User: The target is a DUF302 domain-containing protein from Alphaproteobacteria.

Target sequence: MQVIPSSQSFDKLVESLKTAIASHKMGLVTQACGSCGAKAQGYDIPGNFVAGVFRNDFARRLFAIHVPAGIEAPIRFYVTENADGTATLTYRLPSAIFAAYEVPALAPLGTELDEIFTAITKDAVK

Starting minibinder sequence: SKMKEELLKFLEEFLAENLPDAPLSKENIVLYFKANKMDSEDDLEEFVDWAIDNYEEFESNPELAKKFREEIFEEFRELS

Predicted complex (target, then binder):
Amino acid sequence: MQVIPSSQSFDKLVESLKTAIASHKMGLVTQACGSCGAKAQGYDIPGNFVAGVFRNDFARRLFAIHVPAGIEAPIRFYVTENADGTATLTYRLPSAIFAAYEVPALAPLGTELDEIFTAITKDAVK
Amino acid sequence: SKMKEELLKFLEEFLAENLPDAPLSKENIVLYFKANKMDSEDDLEEFVDWAIDNYEEFESNPELAKKFREEIFEEFRELS
Repeated sequence: MQVIPSSQSFDKLVESLKTAIASHKMGLVTQACGSCGAKAQGYDIPGNFVAGVFRNDFARRLFAIHVPAGIEAPIRFYVTENADGTATLTYRLPSAIFAAYEVPALAPLGTELDEIFTAITKDAVK
Repeated sequence: SKMKEELLKFLEEFLAENLPDAPLSKENIVLYFKANKMDSEDDLEEFVDWAIDNYEEFESNPELAKKFREEIFEEFRELS
């Protein structure tokens, strides 16, 4: 589990994350703002946002290697608001996710995705 | 660049007209365009291929994907 603090506000870190995903040519294909949904129903909770990130060429490789591991795509980034008004970015390394399947052929794909997700993280949190 | 800004206007209008019910897809297609180099037909080809391959609105509608490619390349060439 990668847990990365940022001095940015929740809204700013979400914006920076979306820009970083795009600049690294990955697809933001699903999202959920849990705090947005709660606020719409009258509940004011700390910022909570999930981004599902992948790209279909990687998905085709993943499925060709091991279909059951396809449940892991899109791989998620998680942004949460801290008590002090800063935000935290959380994700699991793709290699760690795929290692649980005990399929050696997944390892090169996992390593390649780790580099991309680490680069996105670095740009998102500055 | 001025050319990229004009092409962005075209892109946003195209997406608004043709993907009215897909706000996440539209937002992320626009973000990719803004975040990446768009100085050559090779850059544009990469962007268009990425959008078509990664968004269901294009994957499920080959005629729309064809229209997108043809119109954005035409616009790029007119602005060049």

Model: All the structures and binding effects discussed here are computed predictions, and none has been measured.

User: The first trial changes binder Ala35 to Thr. What happens?

Model: Ala35, in the binder's second helix, rests against target Ala22 and Ser23. Predicted affinity rises, and this becomes the best design so far. Thr35 keeps touching Ser23 and hydrogen bonds to its backbone, so a small side chain with a hydroxyl seems to suit the spot. Elsewhere, binder Trp50 reaches target Met26 and binder Tyr55 bonds to the backbone of target Leu28, which may also help.

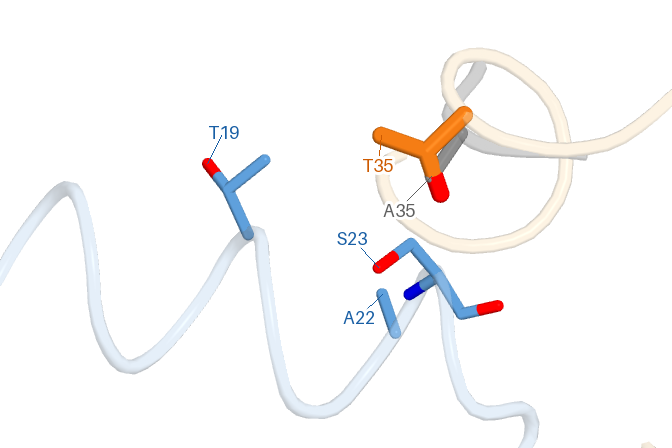
Ala35 to Thr beside target Ala22 and Ser23, with the old side chain gray, the new one orange and target residues blue. Each close-up shows one of several predicted models, with close polar atoms joined by dashes; a bond that most other predictions lack is treated as absent in the text.

User: What about binder Leu31 to Tyr together with Tyr55 to Phe?

Model: Leu31 lies against target Lys18, while Tyr55, in a loop, has that bond to the Leu28 backbone. The pair is predicted to weaken binding greatly and is dropped. Tyr31 keeps the Lys18 contact and hydrogen bonds to target Glu15, but Phe55 has no stable contact. Losing the hydroxyl at 55 is a plausible cause, though the extra bulk at 31 could also matter.

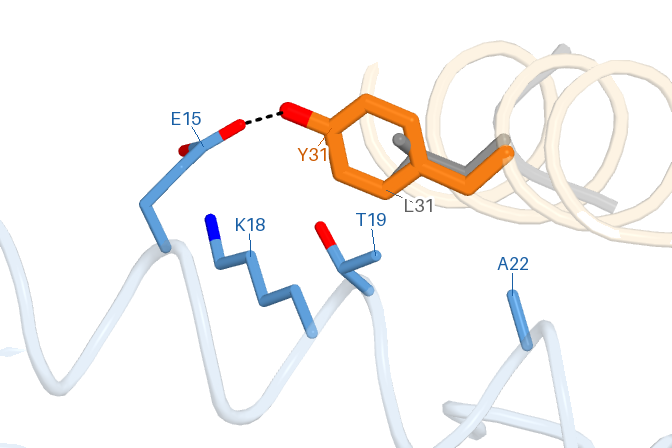
Leu31 to Tyr, with target Glu15, Lys18, Thr19 and Ala22.

User: And binder Asn36 to His with Phe73 to Leu?

Model: Asn36, just past the second helix, hydrogen bonds to the backbone of target Ala22 and touches Lys25. Phe73 has no lasting target contact. The result is a predicted loss, so neither edit stays. His36 bonds to the backbone of target Ser23 instead, and binder Thr35 loses its own bond there. The ring may crowd its neighbor, although Leu73 could be affecting the binder's fold.

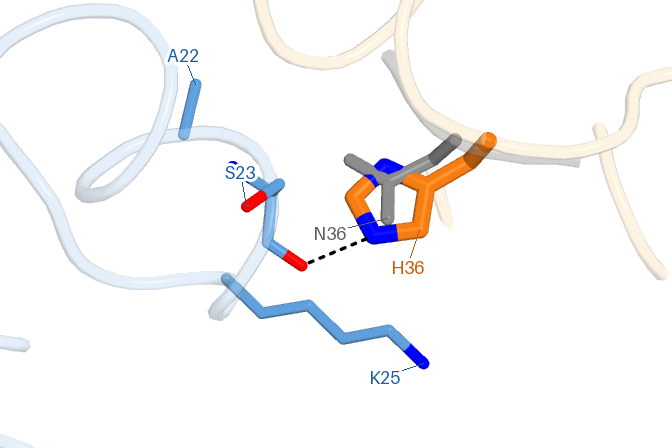
Asn36 to His, near target Ala22, Ser23 and Lys25.

User: What does binder Leu24 to Glu do by itself?

Model: Leu24, in the second helix, sits on a target strand at Leu28, Val29 and Gln31. Predicted affinity falls, and leucine stays. Glu24 touches only Gln31, and binder Tyr55 loses its backbone bond. A charged group is probably a poor cover for this largely nonpolar patch.

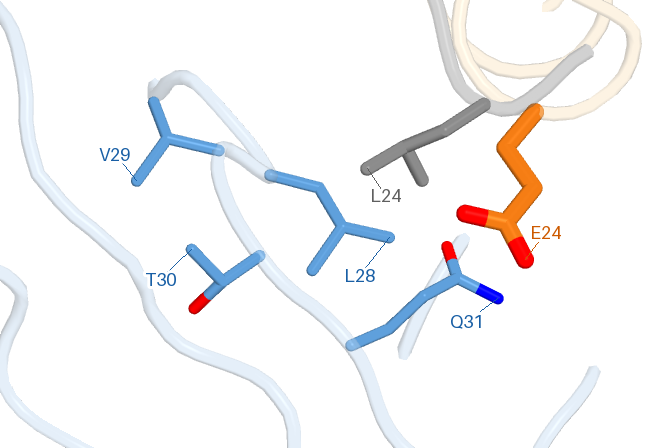
Leu24 to Glu, facing target Leu28, Val29, Thr30 and Gln31.

User: Suppose the binder takes Tyr32 to Asp and Thr35 to His.

Model: Tyr32 leans on target Lys25, and Thr35 contacts Ser23. This brings a large predicted loss, and both edits are discarded. The complex cannot be modelled with confidence, so there are no new contacts to read. Asp lacks the aromatic surface and His may be too large so near the target helix, but their effects cannot be separated.

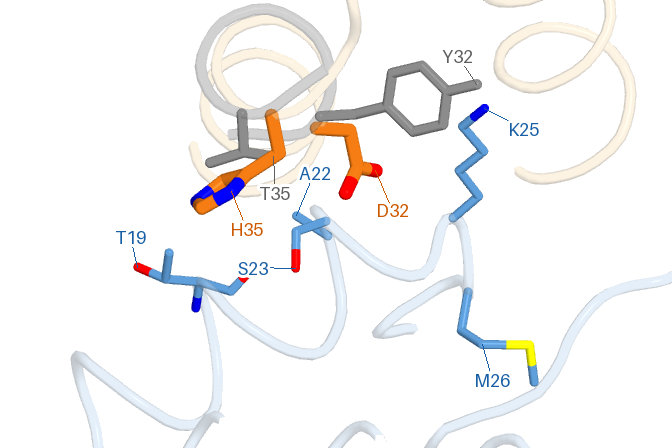
Thr35 to His and Tyr32 to Asp, laid onto the earlier design's pose near target Ala22, Ser23 and Lys25.

User: How about Glu46 to Ser and Asn54 to Phe, in the binder's third helix?

Model: Glu46 forms a salt bridge with target Lys25. Asn54 touches target Arg55 and hydrogen bonds to the backbone of Asn56. Predicted affinity falls sharply, so the pair is set aside. No reliable binding arrangement emerges. Ser has no charge and the Phe side chain cannot make Asn's hydrogen bond, so either could be responsible.

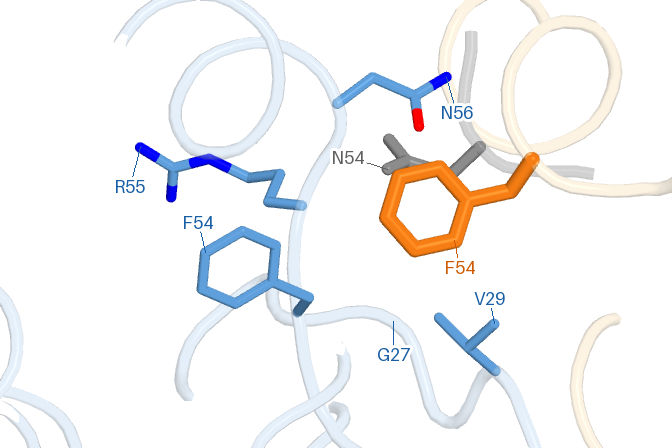
Binder Asn54 to Phe, with target Gly27, Val29, Phe54, Arg55 and Asn56.

User: What follows from binder Leu31 to Ile and Lys37 to Pro?

Model: Leu31 contacts target Lys18, while Lys37 sits in a loop with no regular partner on the target. Predicted affinity is essentially unchanged, and the best design so far stands. Ile31 still meets Lys18, as suits a similar hydrophobic side chain, and Pro37 stays clear. Binder Thr35 trades its Ser23 hydrogen bond for contact with target Ala22, suggesting that this bond is not essential.

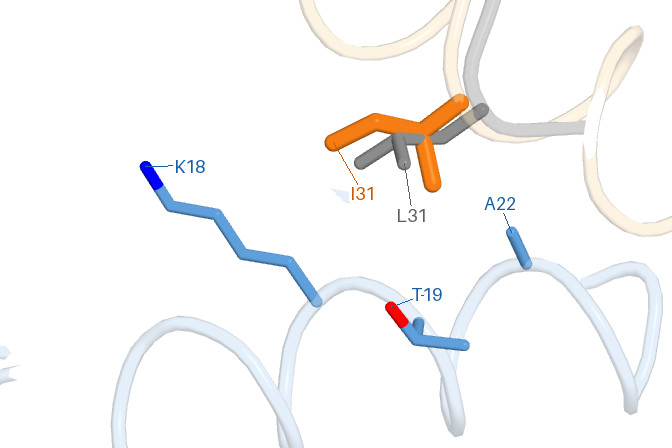
Leu31 to Ile, beside target Lys18, Thr19 and Ala22.

User: What about Asn28 to Met with Ile29 to Phe in the binder?

Model: Both are in the second helix, where Asn28 touches target Leu28 and Ile29 has no stable target contact. These edits are predicted to strengthen binding, and both join Thr35 in the best design so far. Met28 spans target Ile21, Ala22 and Leu28, a hydrophobic patch well suited to a long, flexible, nonpolar chain. That is the likelier explanation, though Phe29, still without a target contact, could help through the fold.

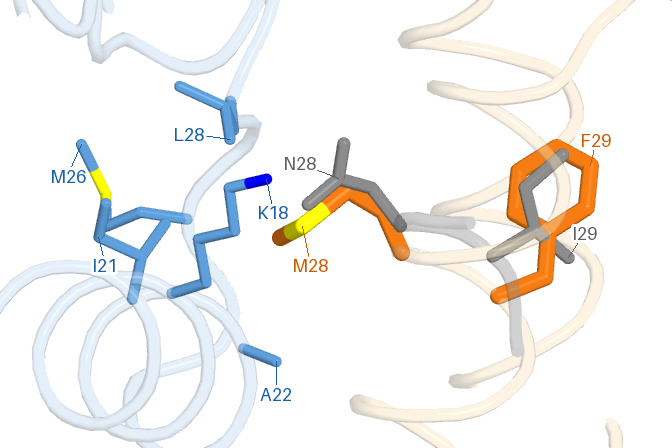
Asn28 to Met and Ile29 to Phe, with target Lys18, Ile21, Ala22, Met26 and Leu28.

User: How do binder Glu27 to Gln and Asn36 to Tyr fare?

Model: Glu27 makes a salt bridge with target Lys18. Asn36 bonds to the Ala22 backbone and touches Ser23 and Lys25. The predicted loss is large, and neither edit is kept. Gln27 hydrogen bonds to target Glu15 and Lys18 but has no charge, while Tyr36 retains only Lys25. Binder Met28 also leaves Ile21 and Ala22, and Tyr32 leaves Lys25, so the damage may come from a broader shift along the helix.

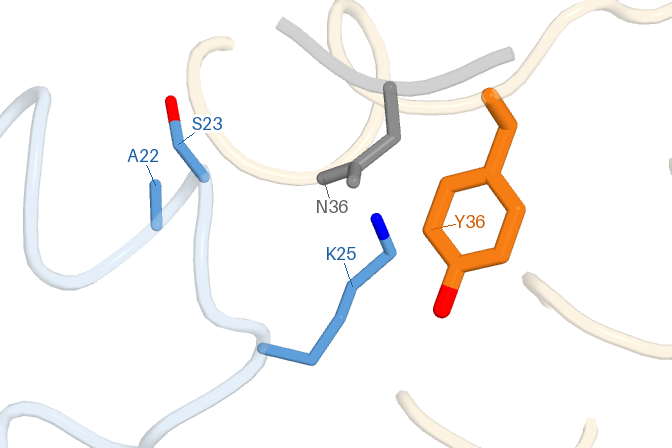
Asn36 to Tyr, near target Ala22, Ser23 and Lys25.

User: And Phe58 to Leu with Glu59 to Tyr, in the binder's fourth helix?

Model: Phe58 has no consistent target contact, and Glu59 hydrogen bonds to target Asn56. Here there is a predicted gain, and both edits carry forward into the best design so far. Leu58 stays off the target and Tyr59 only grazes Asn56. The contacts do not explain the improvement or show which edit supplies it.

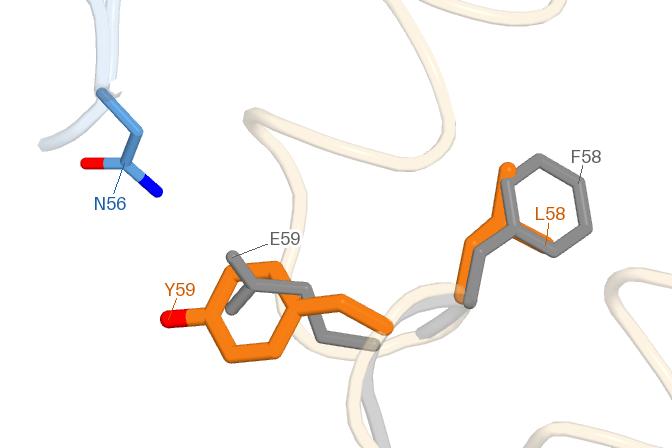
Glu59 to Tyr and Phe58 to Leu, with target Asn56.

User: What if binder Leu24 to Glu is combined with Met28 to Asn?

Model: Leu24 now covers target Leu28, Val29 and Thr30, and Met28 covers Ile21, Ala22 and Leu28. Predicted affinity falls, so both originals remain. Glu24 again reaches only Gln31. Asn28 touches target Leu28 and bonds to its backbone but gives up Ile21 and Ala22. The new bond apparently cannot make up for the lost nonpolar contact.

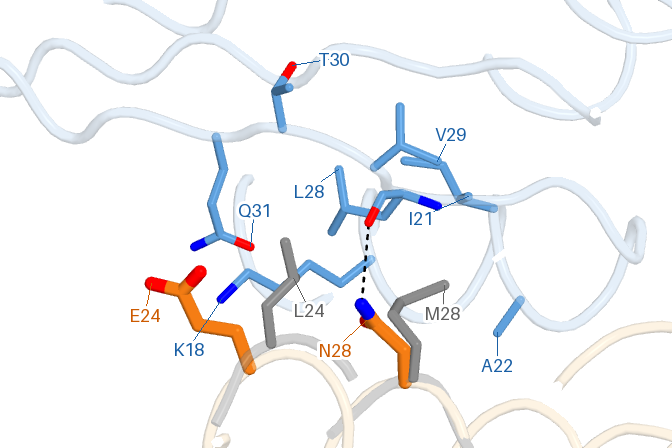
Met28 to Asn and Leu24 to Glu, with target Ile21, Ala22 and Leu28 through Gln31.

User: What comes of binder Thr35 to Phe and Glu46 to Arg?

Model: Thr35 bonds to the backbone of target Ser23, and Glu46 pairs with Lys25. The combination is predicted to weaken binding severely and goes no further. Its placement on the target is too uncertain to give contacts. Phe may not fit where Ala and Thr do, and Arg would set a positive charge beside Lys25.

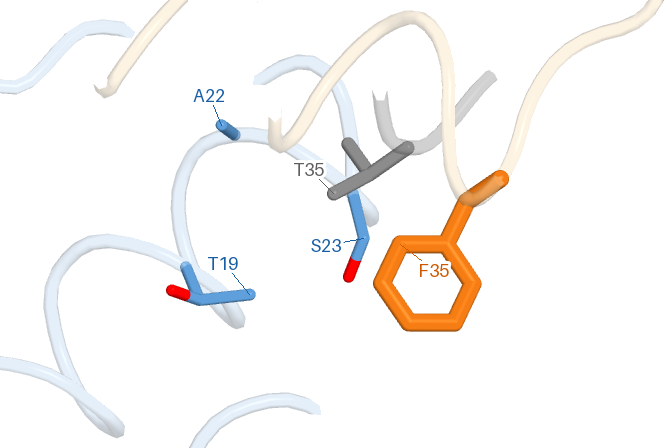
Thr35 to Phe, laid onto the earlier design's pose near target Thr19, Ala22 and Ser23.

User: How about binder Met28 to Val with Tyr32 to Gln?

Model: Met28 lies across target Ile21, Ala22 and Leu28, and Tyr32 rests on Lys25. Predicted affinity falls steeply, leaving the best design so far as it is. Val28 reaches only Leu28, while Gln32 leaves Lys25 to bond with the Ala22 backbone. Valine looks too short for its patch and glutamine lacks the ring, so both may contribute.

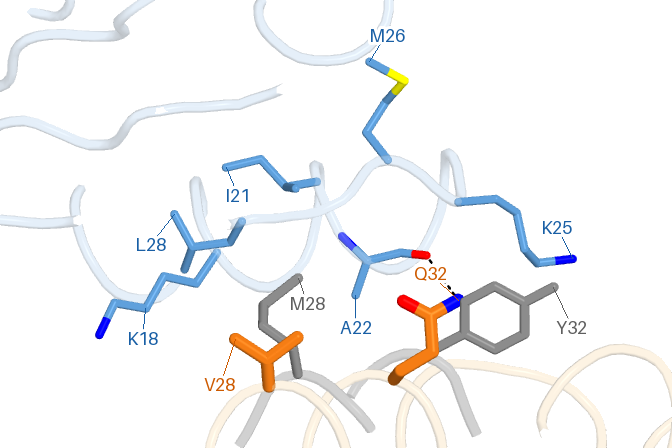
Met28 to Val and Tyr32 to Gln, with target Ile21, Ala22, Lys25 and Leu28.

User: And binder Tyr32 to Asn alone?

Model: Tyr32's partner is target Lys25. This single edit gives a large predicted loss and is rejected. Like Gln, Asn32 turns to Ala22 and bonds to its backbone, and binder Glu46 also loses some contact with Lys25. The likely lesson is that a broad ring against lysine's long carbon chain is worth more here than another hydrogen bond.

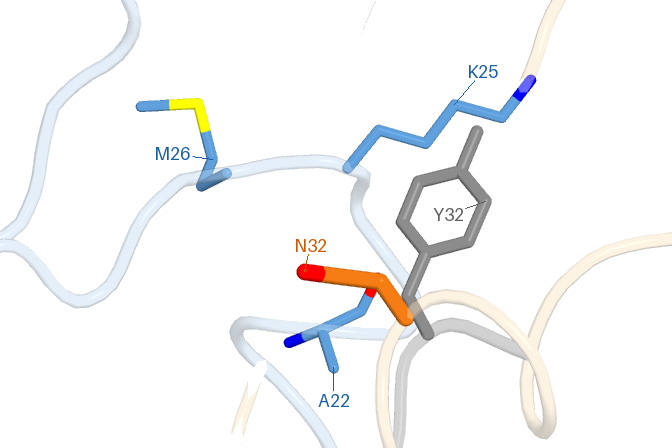
Tyr32 to Asn, near target Ala22, Lys25 and Met26.

User: What happens with binder Glu27 to Tyr and Tyr55 to Glu?

Model: Glu27 pairs with target Lys18, and Tyr55 both touches target Leu28 and bonds to its backbone. Binding is predicted to weaken greatly, so neither is adopted. Tyr27 still lies against Lys18 but cannot form a salt bridge, and Glu55 has no lasting contact. Either loss could account for the result.

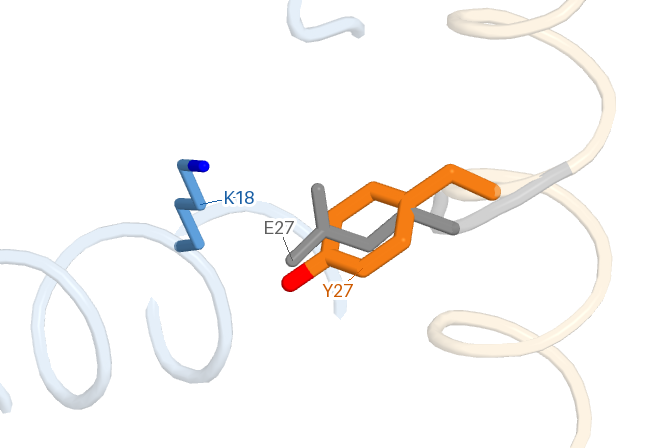
Glu27 to Tyr, beside target Lys18.

User: What about Leu24 to Arg and Asn36 to Arg on the binder?

Model: Leu24 sits on target Leu28, Val29 and Thr30, while Asn36 bonds to the Ala22 backbone and touches Lys25. A heavy predicted loss follows, and the edits are dropped. There is no trustworthy model of this complex. Arg24 would presumably bring charge to a nonpolar patch, as Glu did, and Arg36 could be repelled by Lys25.

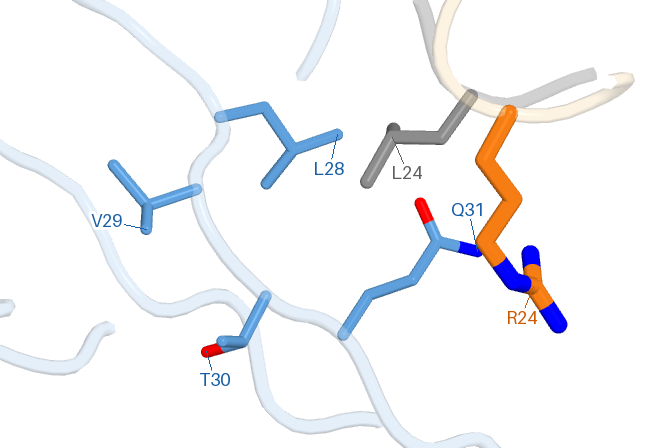
Leu24 to Arg, facing target Leu28, Val29, Thr30 and Gln31.

User: What does binder Met28 to Pro do?

Model: Met28 reaches from the second helix to target Ile21, Ala22 and Leu28. Predicted affinity falls a long way, so methionine stays. Pro28 only brushes Ala22, and binder Leu24 loses its contacts with target Leu28, Val29 and Thr30. Proline is short and cannot donate a backbone hydrogen bond, so it probably both uncovers the patch and distorts the helix.

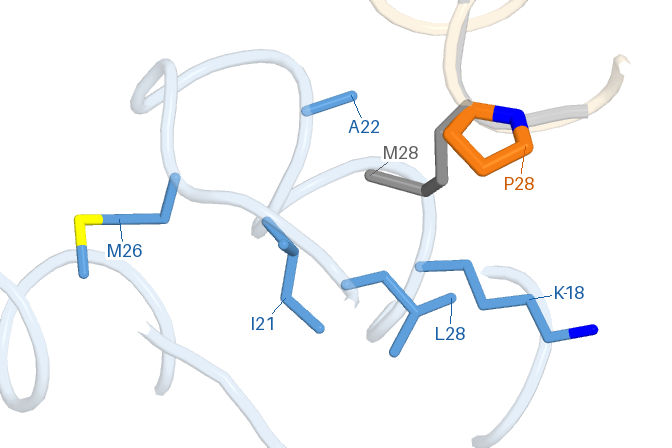
Met28 to Pro, with target Lys18, Ile21, Ala22, Met26 and Leu28.

User: And binder Glu27 to Ala with Leu31 to Ile?

Model: Both residues touch target Lys18, and Glu27 forms the salt bridge. The pair produces a large predicted loss and is not kept. Ala27 has no stable contact, while Ile31 meets Lys18 and Ala22. Binder Met28 also loses target Ile21. Since Ile31 was tolerated earlier, in a different pairing, the missing salt bridge is the stronger suspect.

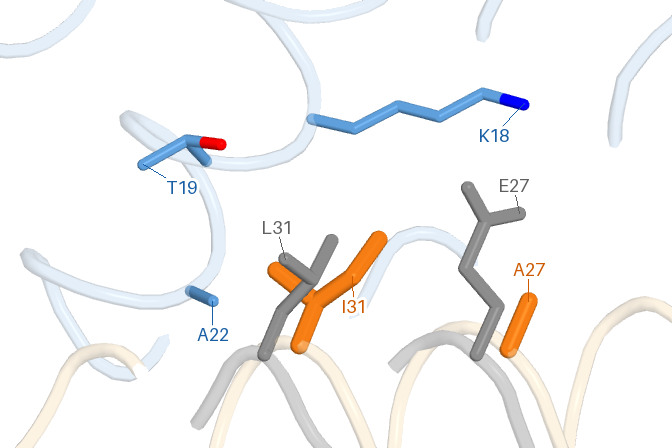
Leu31 to Ile and Glu27 to Ala, near target Lys18, Thr19 and Ala22.

User: Which design is best overall?

Model: It is the one carrying Asn28 to Met, Ile29 to Phe, Ala35 to Thr, Phe58 to Leu and Glu59 to Tyr. Its predicted affinity is far above that of the start, and its interface is modelled with confidence.

Final sequence: SKMKEELLKFLEEFLAENLPDAPLSKEMFVLYFKTNKMDSEDDLEEFVDWAIDNYEELYSNPELAKKFREEIFEEFRELS

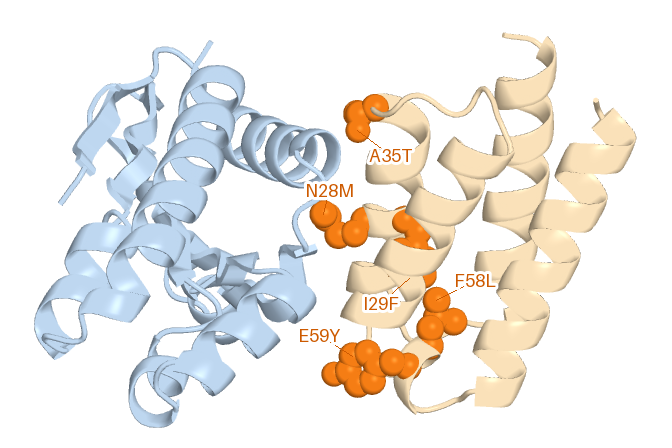
The whole final complex, with the target pale blue, the binder pale orange and side chains that differ from the start as orange spheres.

User: What does this target want from a binder?

Model: The predictions favor an intact second helix with nonpolar side chains at its center: binder Leu24 on target Leu28, Val29 and Thr30, and the long Met28 across Ile21, Ala22 and Leu28. They also favor the ring of binder Tyr32 against target Lys25, a small residue such as Thr35 beside Ser23, and Leu or Ile at 31 against Lys18.

Around these, the favored design pairs binder Glu27 with target Lys18 and Glu46 with Lys25. Binder Asn36, Asn54 and Tyr55 hydrogen bond to the target backbone at Ala22, Asn56 and Leu28, respectively. These five were only changed in paired edits, so their individual importance is less certain. Binder Trp50, at target Lys25 and Met26, and Asp53, at Asn56 and Arg60, also make contact but are untested.

The predictions argue against charge at binder position 24, short side chains or proline at 28, and small polar replacements for Tyr32. More tentatively, they discourage bulky residues at 35 and 36 and the removal of either glutamate that faces a target lysine.